The binder covers a mostly helical surface, with adjoining loops, on a Streptomyces contact-dependent growth inhibition system immunity protein. All structures and binding outcomes described here are computational predictions, with no experimental measurement behind them.

Target sequence (possibly one domain of the protein): MTSVNRCRRCDQGRIVACRVRGRQDRVLVCEECDTVWESDQAPQATPPHLILEEYLARFGLPGLWSELEWLEAAPLPEAIRNLAGGYFHQDYDLDSGTPRQAVEAYGDEEPPEAVAALRAAVTELLAANPSERELARLWLGQAGAAYDPRDEGITMSRWFGLVLKVMEERE

Starting binder, a 68-residue minibinder: QNYINDYFYLRHLFRKAPPGNVEMFRYVHARLEQIMREIRRYGVRISEADARGIRELYDAAAAAIAAN

Computed backbone of the complex, before any changes:
């Protein structure tokens, strides 16, 4: 099975669920190459059919992302963004020591509901069986974390597994 | 390029700062002002929720400065 949210055409972009503004049509669009799949059934299982400009032209609309409403829940859970931004910022290693210690600081300093939220978010993320590339894009790209576990030979999935374990130990 | 990550870092700093740490509040306020200018200048796409979060933290930092 291919990983959820990875564009099979360009192999780089995240697939987002969108609706054309003011219409009920649901589409999946790659945010990097603008490839469109018109159905949410078996996404990316069939060849891509259109580029965003061509698709929007059917409705007399300019080929702009501003013509689309994003249908997905918040692009990245706040808990993951807070971990990455607050605890893995550019200078995180000056005060926290190791990456595990930074995750532990989240568990010790954040309120119980934030700990539970991070655990739930990572559990859901891993349950989707994402690829290593999707996880790296999420953590390093989308969330902007300054620590890349792969520099130490740790897979992205094992890294998120460590985050989950640390949160579970504190619940 | 990582404006949202910077926002979360600045929020972390703001939340941890003691109430009298005016230097920190000024730093957070100035950095958010710069972030908002760059987002506008370069046409960076951000969600409505993120834009609101940035504005709210900016206003909170201004209020914290004024309280001292």
């Amino acid at each position: 099975m291919t990983s959820v949210n990875r564009c099979r055409r360009c192999d780089q972009g995240r697939i987002v669920a969108c609706r054309v503004r003011g219409r009920q049509d649901r589409v999946l669009v790659c945010e990097e190459c603008d490839t469109v799949w018109e159905s949410d059934q078996a996404p990316q299982a069939t060849p891509p059919h259109l580029i965003l400009e061509e698709y929007l032209a059917r409705f007399g609309l300019p080929g702009l992302w501003s013509e689309l409403e994003w249908l997905e829940a918040a692009p990245l859970p706040e808990a993951i963004r807070n971990l990455a931004g607050g605890y893995f910022h550019q200078d995180y290693d000056l005060d926290s020591g190791t990456p595990r210690q930074a995750v532990e600081a989240y568990g010790d300093e954040e309120p119980p509901e934030a700990v539970a939220a991070l655990r739930a978010a990572v559990t859901e993320l891993l349950a989707a069986n994402p690829s290593e590339r999707e996880l790296a894009r999420l953590w390093l790209g989308q969330a902007g974390a300054a620590y890349d576990p792969r520099d130490e030979g740790i897979t992205m999935s094992r890294w998120f597994g460590l985050v989950l374990k640390v949160m579970e130990e504190r619940e | 390029q990582n404006y949202i990550n910077d926002y979360f870092y600045l929020r972390h700093l703001f939340r941890k700062a003691p109430p009298g740490n005016v230097e920190m509040f000024r730093y957070v306020h100035a950095r958010l002002e710069q972030i908002m200018r760059e987002i506008r200048r370069y046409g960076v796409r951000i969600s409505e929720a993120d834009a609101r979060g940035i504005r709210e933290l900016y206003d909170a930092a201004a209020a914290a400065i004024a309280a001292n």

The starting binder is the first running best, and the prediction cannot place it reliably on the target.

## Variant 1

N5->V/R11->Q/K16->Q/R45->M in the binder is predicted to weaken binding. The edits remove positive charges from helix 1 and a loop, and put a branched side chain at position 5. Neither design docks reliably, so no contact explains the decline.

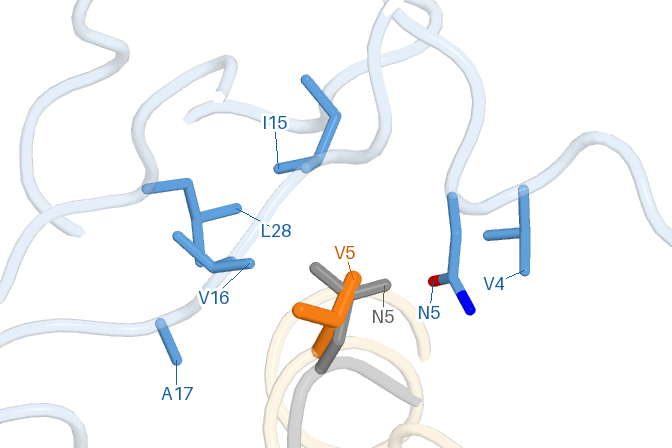
N5->V with the old binder overlaid on the new pose, showing the old side chain in gray, the new one in orange and target residues, including V4, I15 and V16, in blue. Each close-up shows one of several predicted models, with close polar atoms joined by dashes; the description keeps to bonds found in a majority of the models.

## Variant 2

Versus the running best, N5->A is predicted to bind better. The binder now takes a defined position, with its A5 in helix 1 resting against target G144. Alanine favors helices, and its methyl group plausibly suits a close approach to glycine. The edit is carried forward.

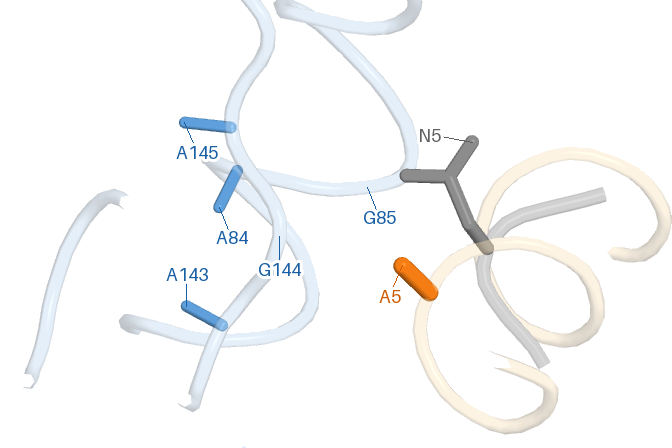
N5->A with target G85, A143, G144 and A145.

## Variant 3

With R11->K/H12->F, predicted binding is about equal to the running best. In helix 1, lysine keeps the salt bridge to target E78 but lacks arginine's hydrogen bond to N82. Phenylalanine still lies against target G86 and Y87 but cannot hydrogen-bond to the G86 backbone. Binder Y9 replaces F8 against target G85, and new salt bridges from binder R15 and K16 to target E110 may offset the losses. Neither edit is kept.

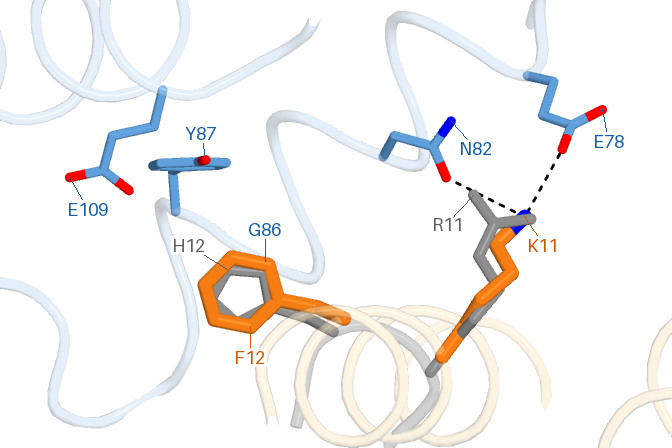
R11->K/H12->F with target E78, N82, G86 and Y87.

## Variant 4

The predicted effect of F8->Q/R11->K/I46->Y/S47->L on affinity is strongly detrimental. No reliable pose remains. Binder F8, in helix 1, had lain across target E78, R81, N82 and G85, while loop positions 46 and 47 had no lasting contact. Loss of the ring is a plausible cause, though the edits are not separated.

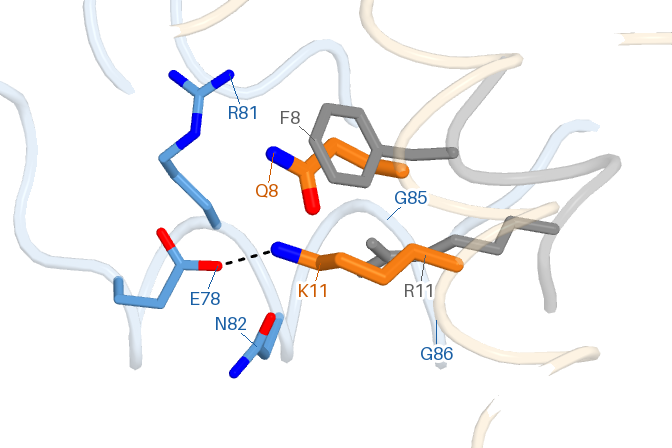
F8->Q/R11->K with target E78, R81, N82 and G85.

## Variant 5

H12->R/R41->E in the binder greatly strengthens predicted binding. R12 preserves histidine's hydrogen bond to the target G86 backbone and its packing against G86 and Y87. Its longer, charged side chain adds a salt bridge to target E109, which binder K16 now also touches. Position 41, in helix 2, stays off the interface, so R12 is the likelier contributor. Both edits are carried forward.

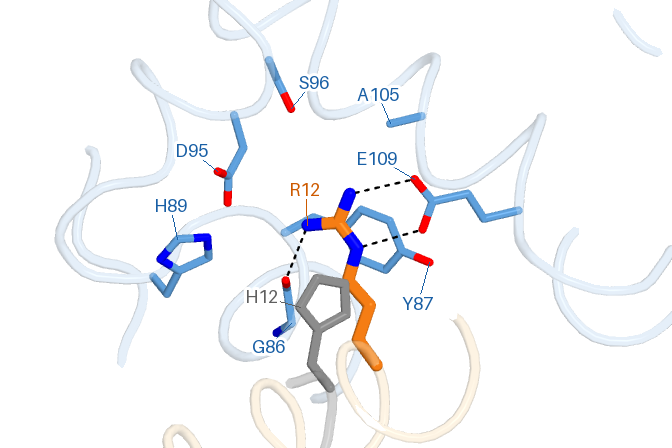
H12->R with target G86, Y87 and E109.

## Variant 6

Versus the running best, A30->G/R45->E/G53->A/A62->G is expected to bind better. Loop residue R45 had rested on target E31 and W65, whereas E45 only grazes target R19 and Q24. The other edits, in helices 2 and 3, make no persistent target contact. The contacts do not account for the gain, and all four edits are carried forward together.

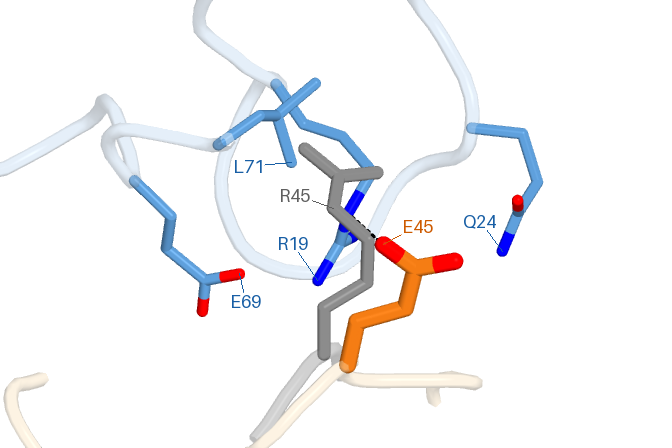
R45->E with the old binder overlaid on the new pose, beside target R19 and Q24.

## Variant 7

With E45->D, computed binding comes out about level with the running best. The shorter acid loses the faint contact with target R19 and Q24, which suggests that this contact contributes little. Binder E45 stays.

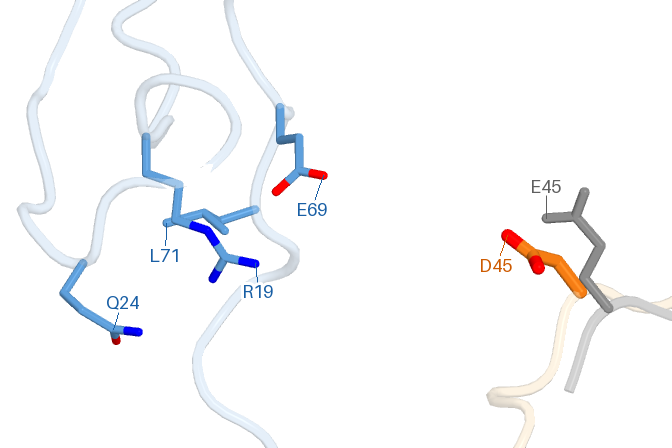
E45->D with target R19 and Q24.

## Variant 8

The expected effect of N2->M/F8->V/R12->V/E45->R on affinity is severely detrimental. The binder moves to another surface. Its N2, in the opening loop, had hydrogen-bonded to the target G141 backbone and touched G144, whereas M2 meets target I154 and R158. Binder V8 lies against target G161 and L164, and V12 against T123, L126 and A127, while R45 has no stable partner. Losing the ring and polar anchors together probably releases the original site.

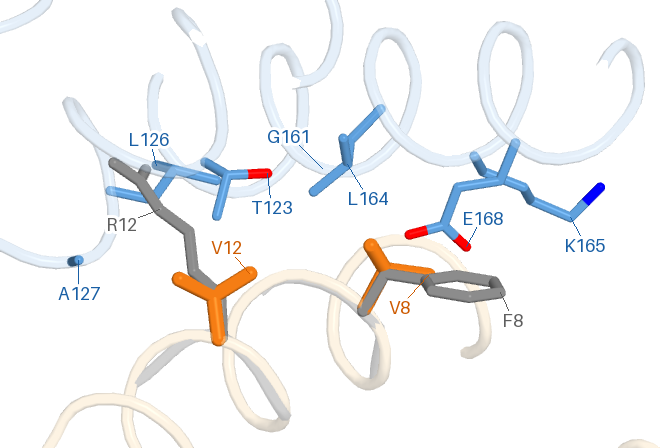
F8->V/R12->V with the old binder overlaid on the new pose, beside target T123, L126, A127, G161 and L164.

## Variant 9

G30->A in the binder leaves predicted binding essentially unchanged. Neither residue at this helix 2 position engages the target. The reversal suggests that glycine here was not needed for the gain in variant 6, although G30 remains in the running best.

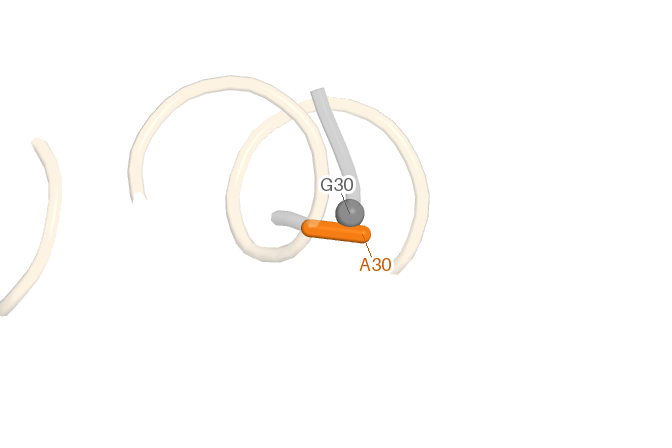
G30->A, with no target residue near enough to be drawn.

## Variant 10

Versus the running best, F8->D/E45->L is predicted to bind far worse. The binder no longer settles in a dependable position. Aspartate removes the broad ring and would bring negative charge near target E78, a likelier cause than the edit to the marginal loop contact.

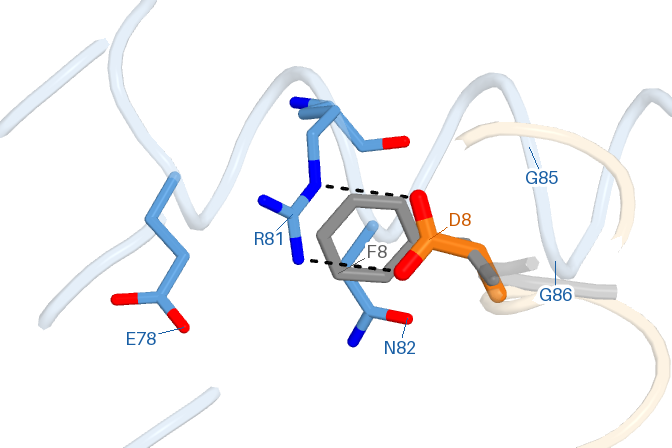
F8->D with target E78, R81, N82 and G85.

## Variant 11

With F8->K/Y9->Q, modelled binding is much weaker than for the running best. These neighboring helix 1 rings had covered the patch around target G85 and, in Y9's case, target H89. Flexible polar side chains presumably cannot reproduce that packing, and the pose becomes uncertain.

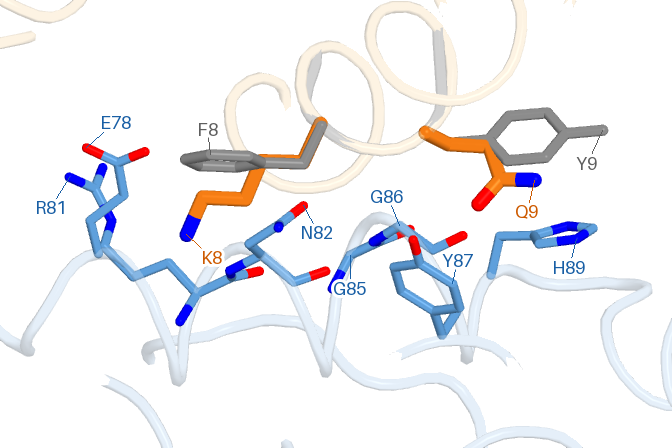
F8->K/Y9->Q overlaid on the earlier design's pose, with target R81, N82, G85 and H89.

## Variant 12

The predicted effect of R12->L on affinity is strongly detrimental. Leucine still rests against target G86 and Y87 but forms neither the backbone hydrogen bond nor the E109 salt bridge. Binder K16 also leaves E109, and a new bridge from binder R15 to target E110 does not compensate. This single edit indicates that arginine's polar tip supplies something that packing alone does not.

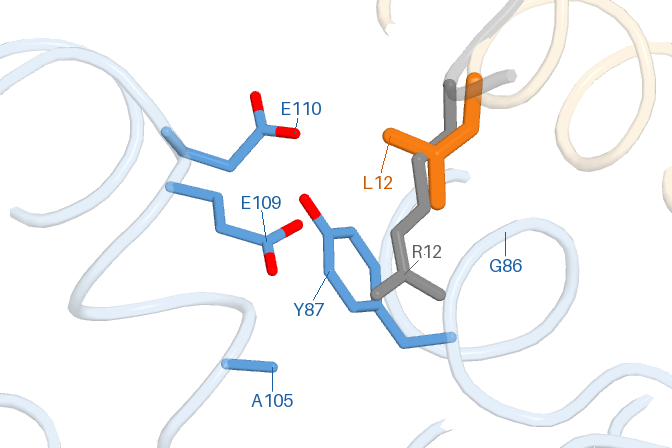
R12->L with target G86, Y87, E109 and E110.

## Variant 13

Y9->R/E45->R in the binder is expected to leave binding about as it is. R9 lies against target H89 as tyrosine did, and R45 brushes target R19 despite the charge reversal. Both positions appear tolerant, which points to F8 as the more important loss in variant 11. Neither edit is kept.

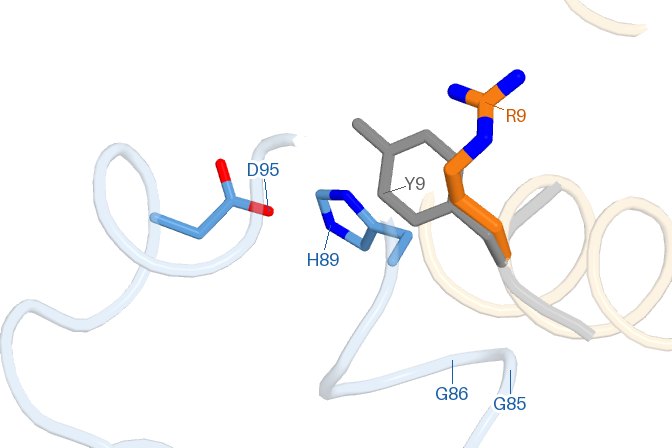
Y9->R with target G86, H89 and D95.

## Variant 14

Versus the running best, R12->N/G43->M/V44->A/E45->G is computed to bind much worse. No trustworthy pose emerges. Asparagine is uncharged and probably too short to span target G86 and E109. The loop edits remove almost no target contact but could disturb the binder's fold, so the cause is not isolated.

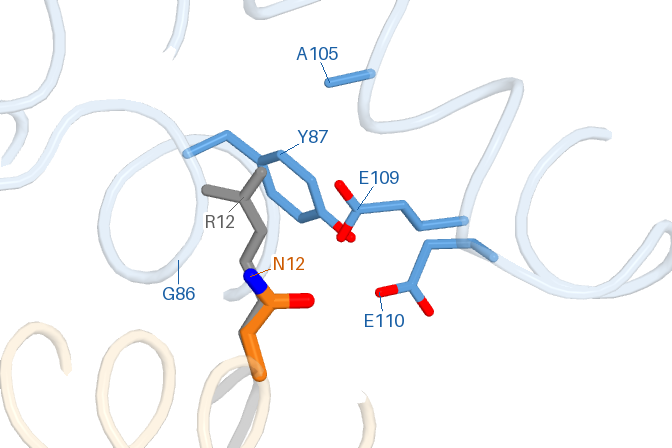
R12->N overlaid on the earlier design's pose, with target G86, Y87 and E109.

## Variant 15

With F8->L, predicted binding falls far below the running best. Leucine still touches target R81, N82 and G85 but misses E78, and the pose shifts. Binder A5 leaves target G144, R11 loses its bridge to E78, and R12 no longer packs against G86. New contacts from binder I4, Y9 and R15, to target R81, D91 and E110 respectively, do not make up the difference. The flat ring seems to position the whole helix in a way that leucine cannot.

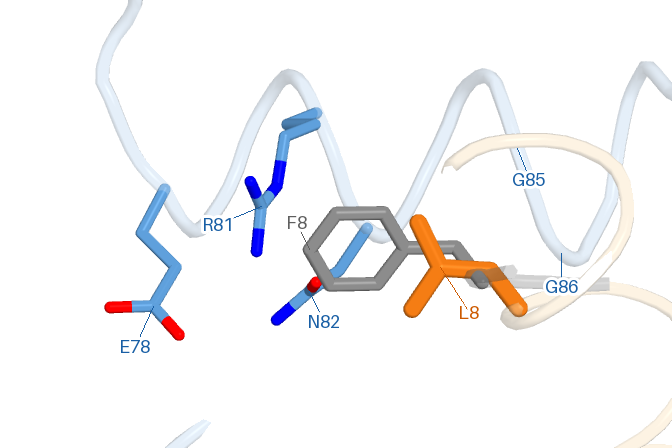
F8->L with target E78, R81, N82 and G85.

## Variant 16

The modelled effect of F8->R on affinity is heavily detrimental. The binder cannot be placed with confidence. Although arginine could in principle pair with target E78, it would also sit near target R81, and its flexible chain is probably a poor substitute for a rigid ring.

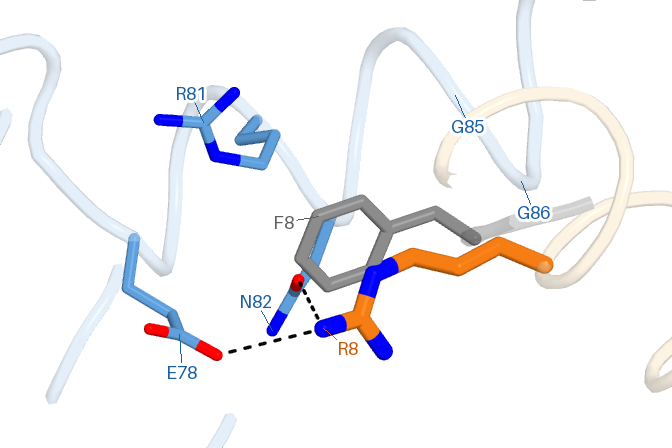
F8->R with target E78, R81, N82 and G85.

## Variant 17

F8->I/E45->Y in the binder sharply weakens predicted binding. Like leucine, isoleucine contacts target R81, N82 and G85 without reaching E78. Binder A5 again loses target G144, although R11 gains a hydrogen bond to target N82, and Y45 finds no lasting partner. The resemblance to variant 15 suggests that hydrophobicity alone is insufficient at position 8.

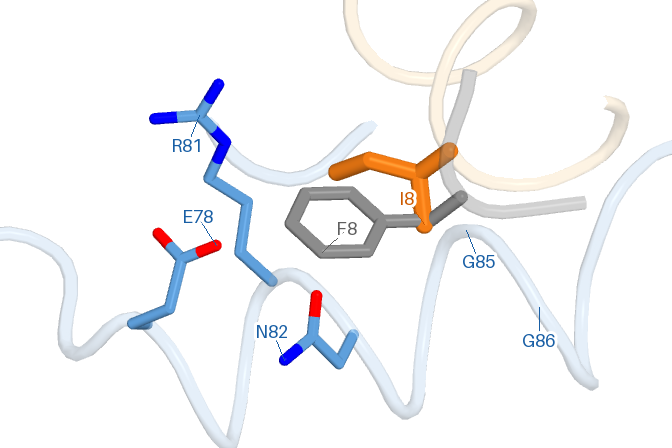
F8->I with target E78, R81, N82 and G85.

## Final design

The best design overall is variant 6, which carries N5->A/A30->G/R41->E/R45->E/G53->A/H12->R/A62->G. It has a confidently modelled interface and is predicted to bind far better than the start.

Final sequence: QNYIADYFYLRRLFRKAPPGNVEMFRYVHGRLEQIMREIREYGVEISEADARAIRELYDAAGAAIAAN

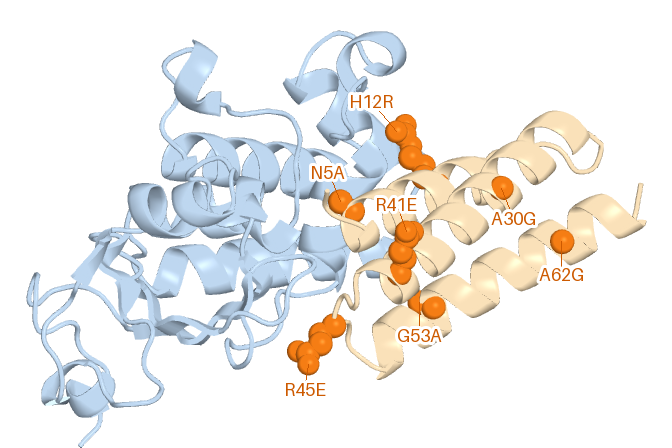
The final complex, with the target in pale blue, the binder in pale orange and side chains that differ from the start as orange spheres.

## What the predictions favor

The predictions favor an interface carried by binder helix 1. Position 8 calls for phenylalanine across target E78, R81, N82 and G85, where the glycine probably leaves room for a flat ring. Position 12 does best with arginine, which lies against target G86 and Y87, hydrogen-bonds to the G86 backbone and pairs with E109. Position 5 favors a small alanine against target G144.

Around this core, binder R11, K16 and D50 form salt bridges with target E78, E109 and R81 respectively, and binder N2 hydrogen-bonds to the target G141 backbone. None of these is tested alone. Binder positions 9, 30 and 45 tolerate some substitution.

The edits to avoid are aliphatic, polar or charged replacements for binder F8, and short or nonpolar replacements for R12. Every variant that changes F8, or removes R12 once it is present, suffers a large loss in predicted binding.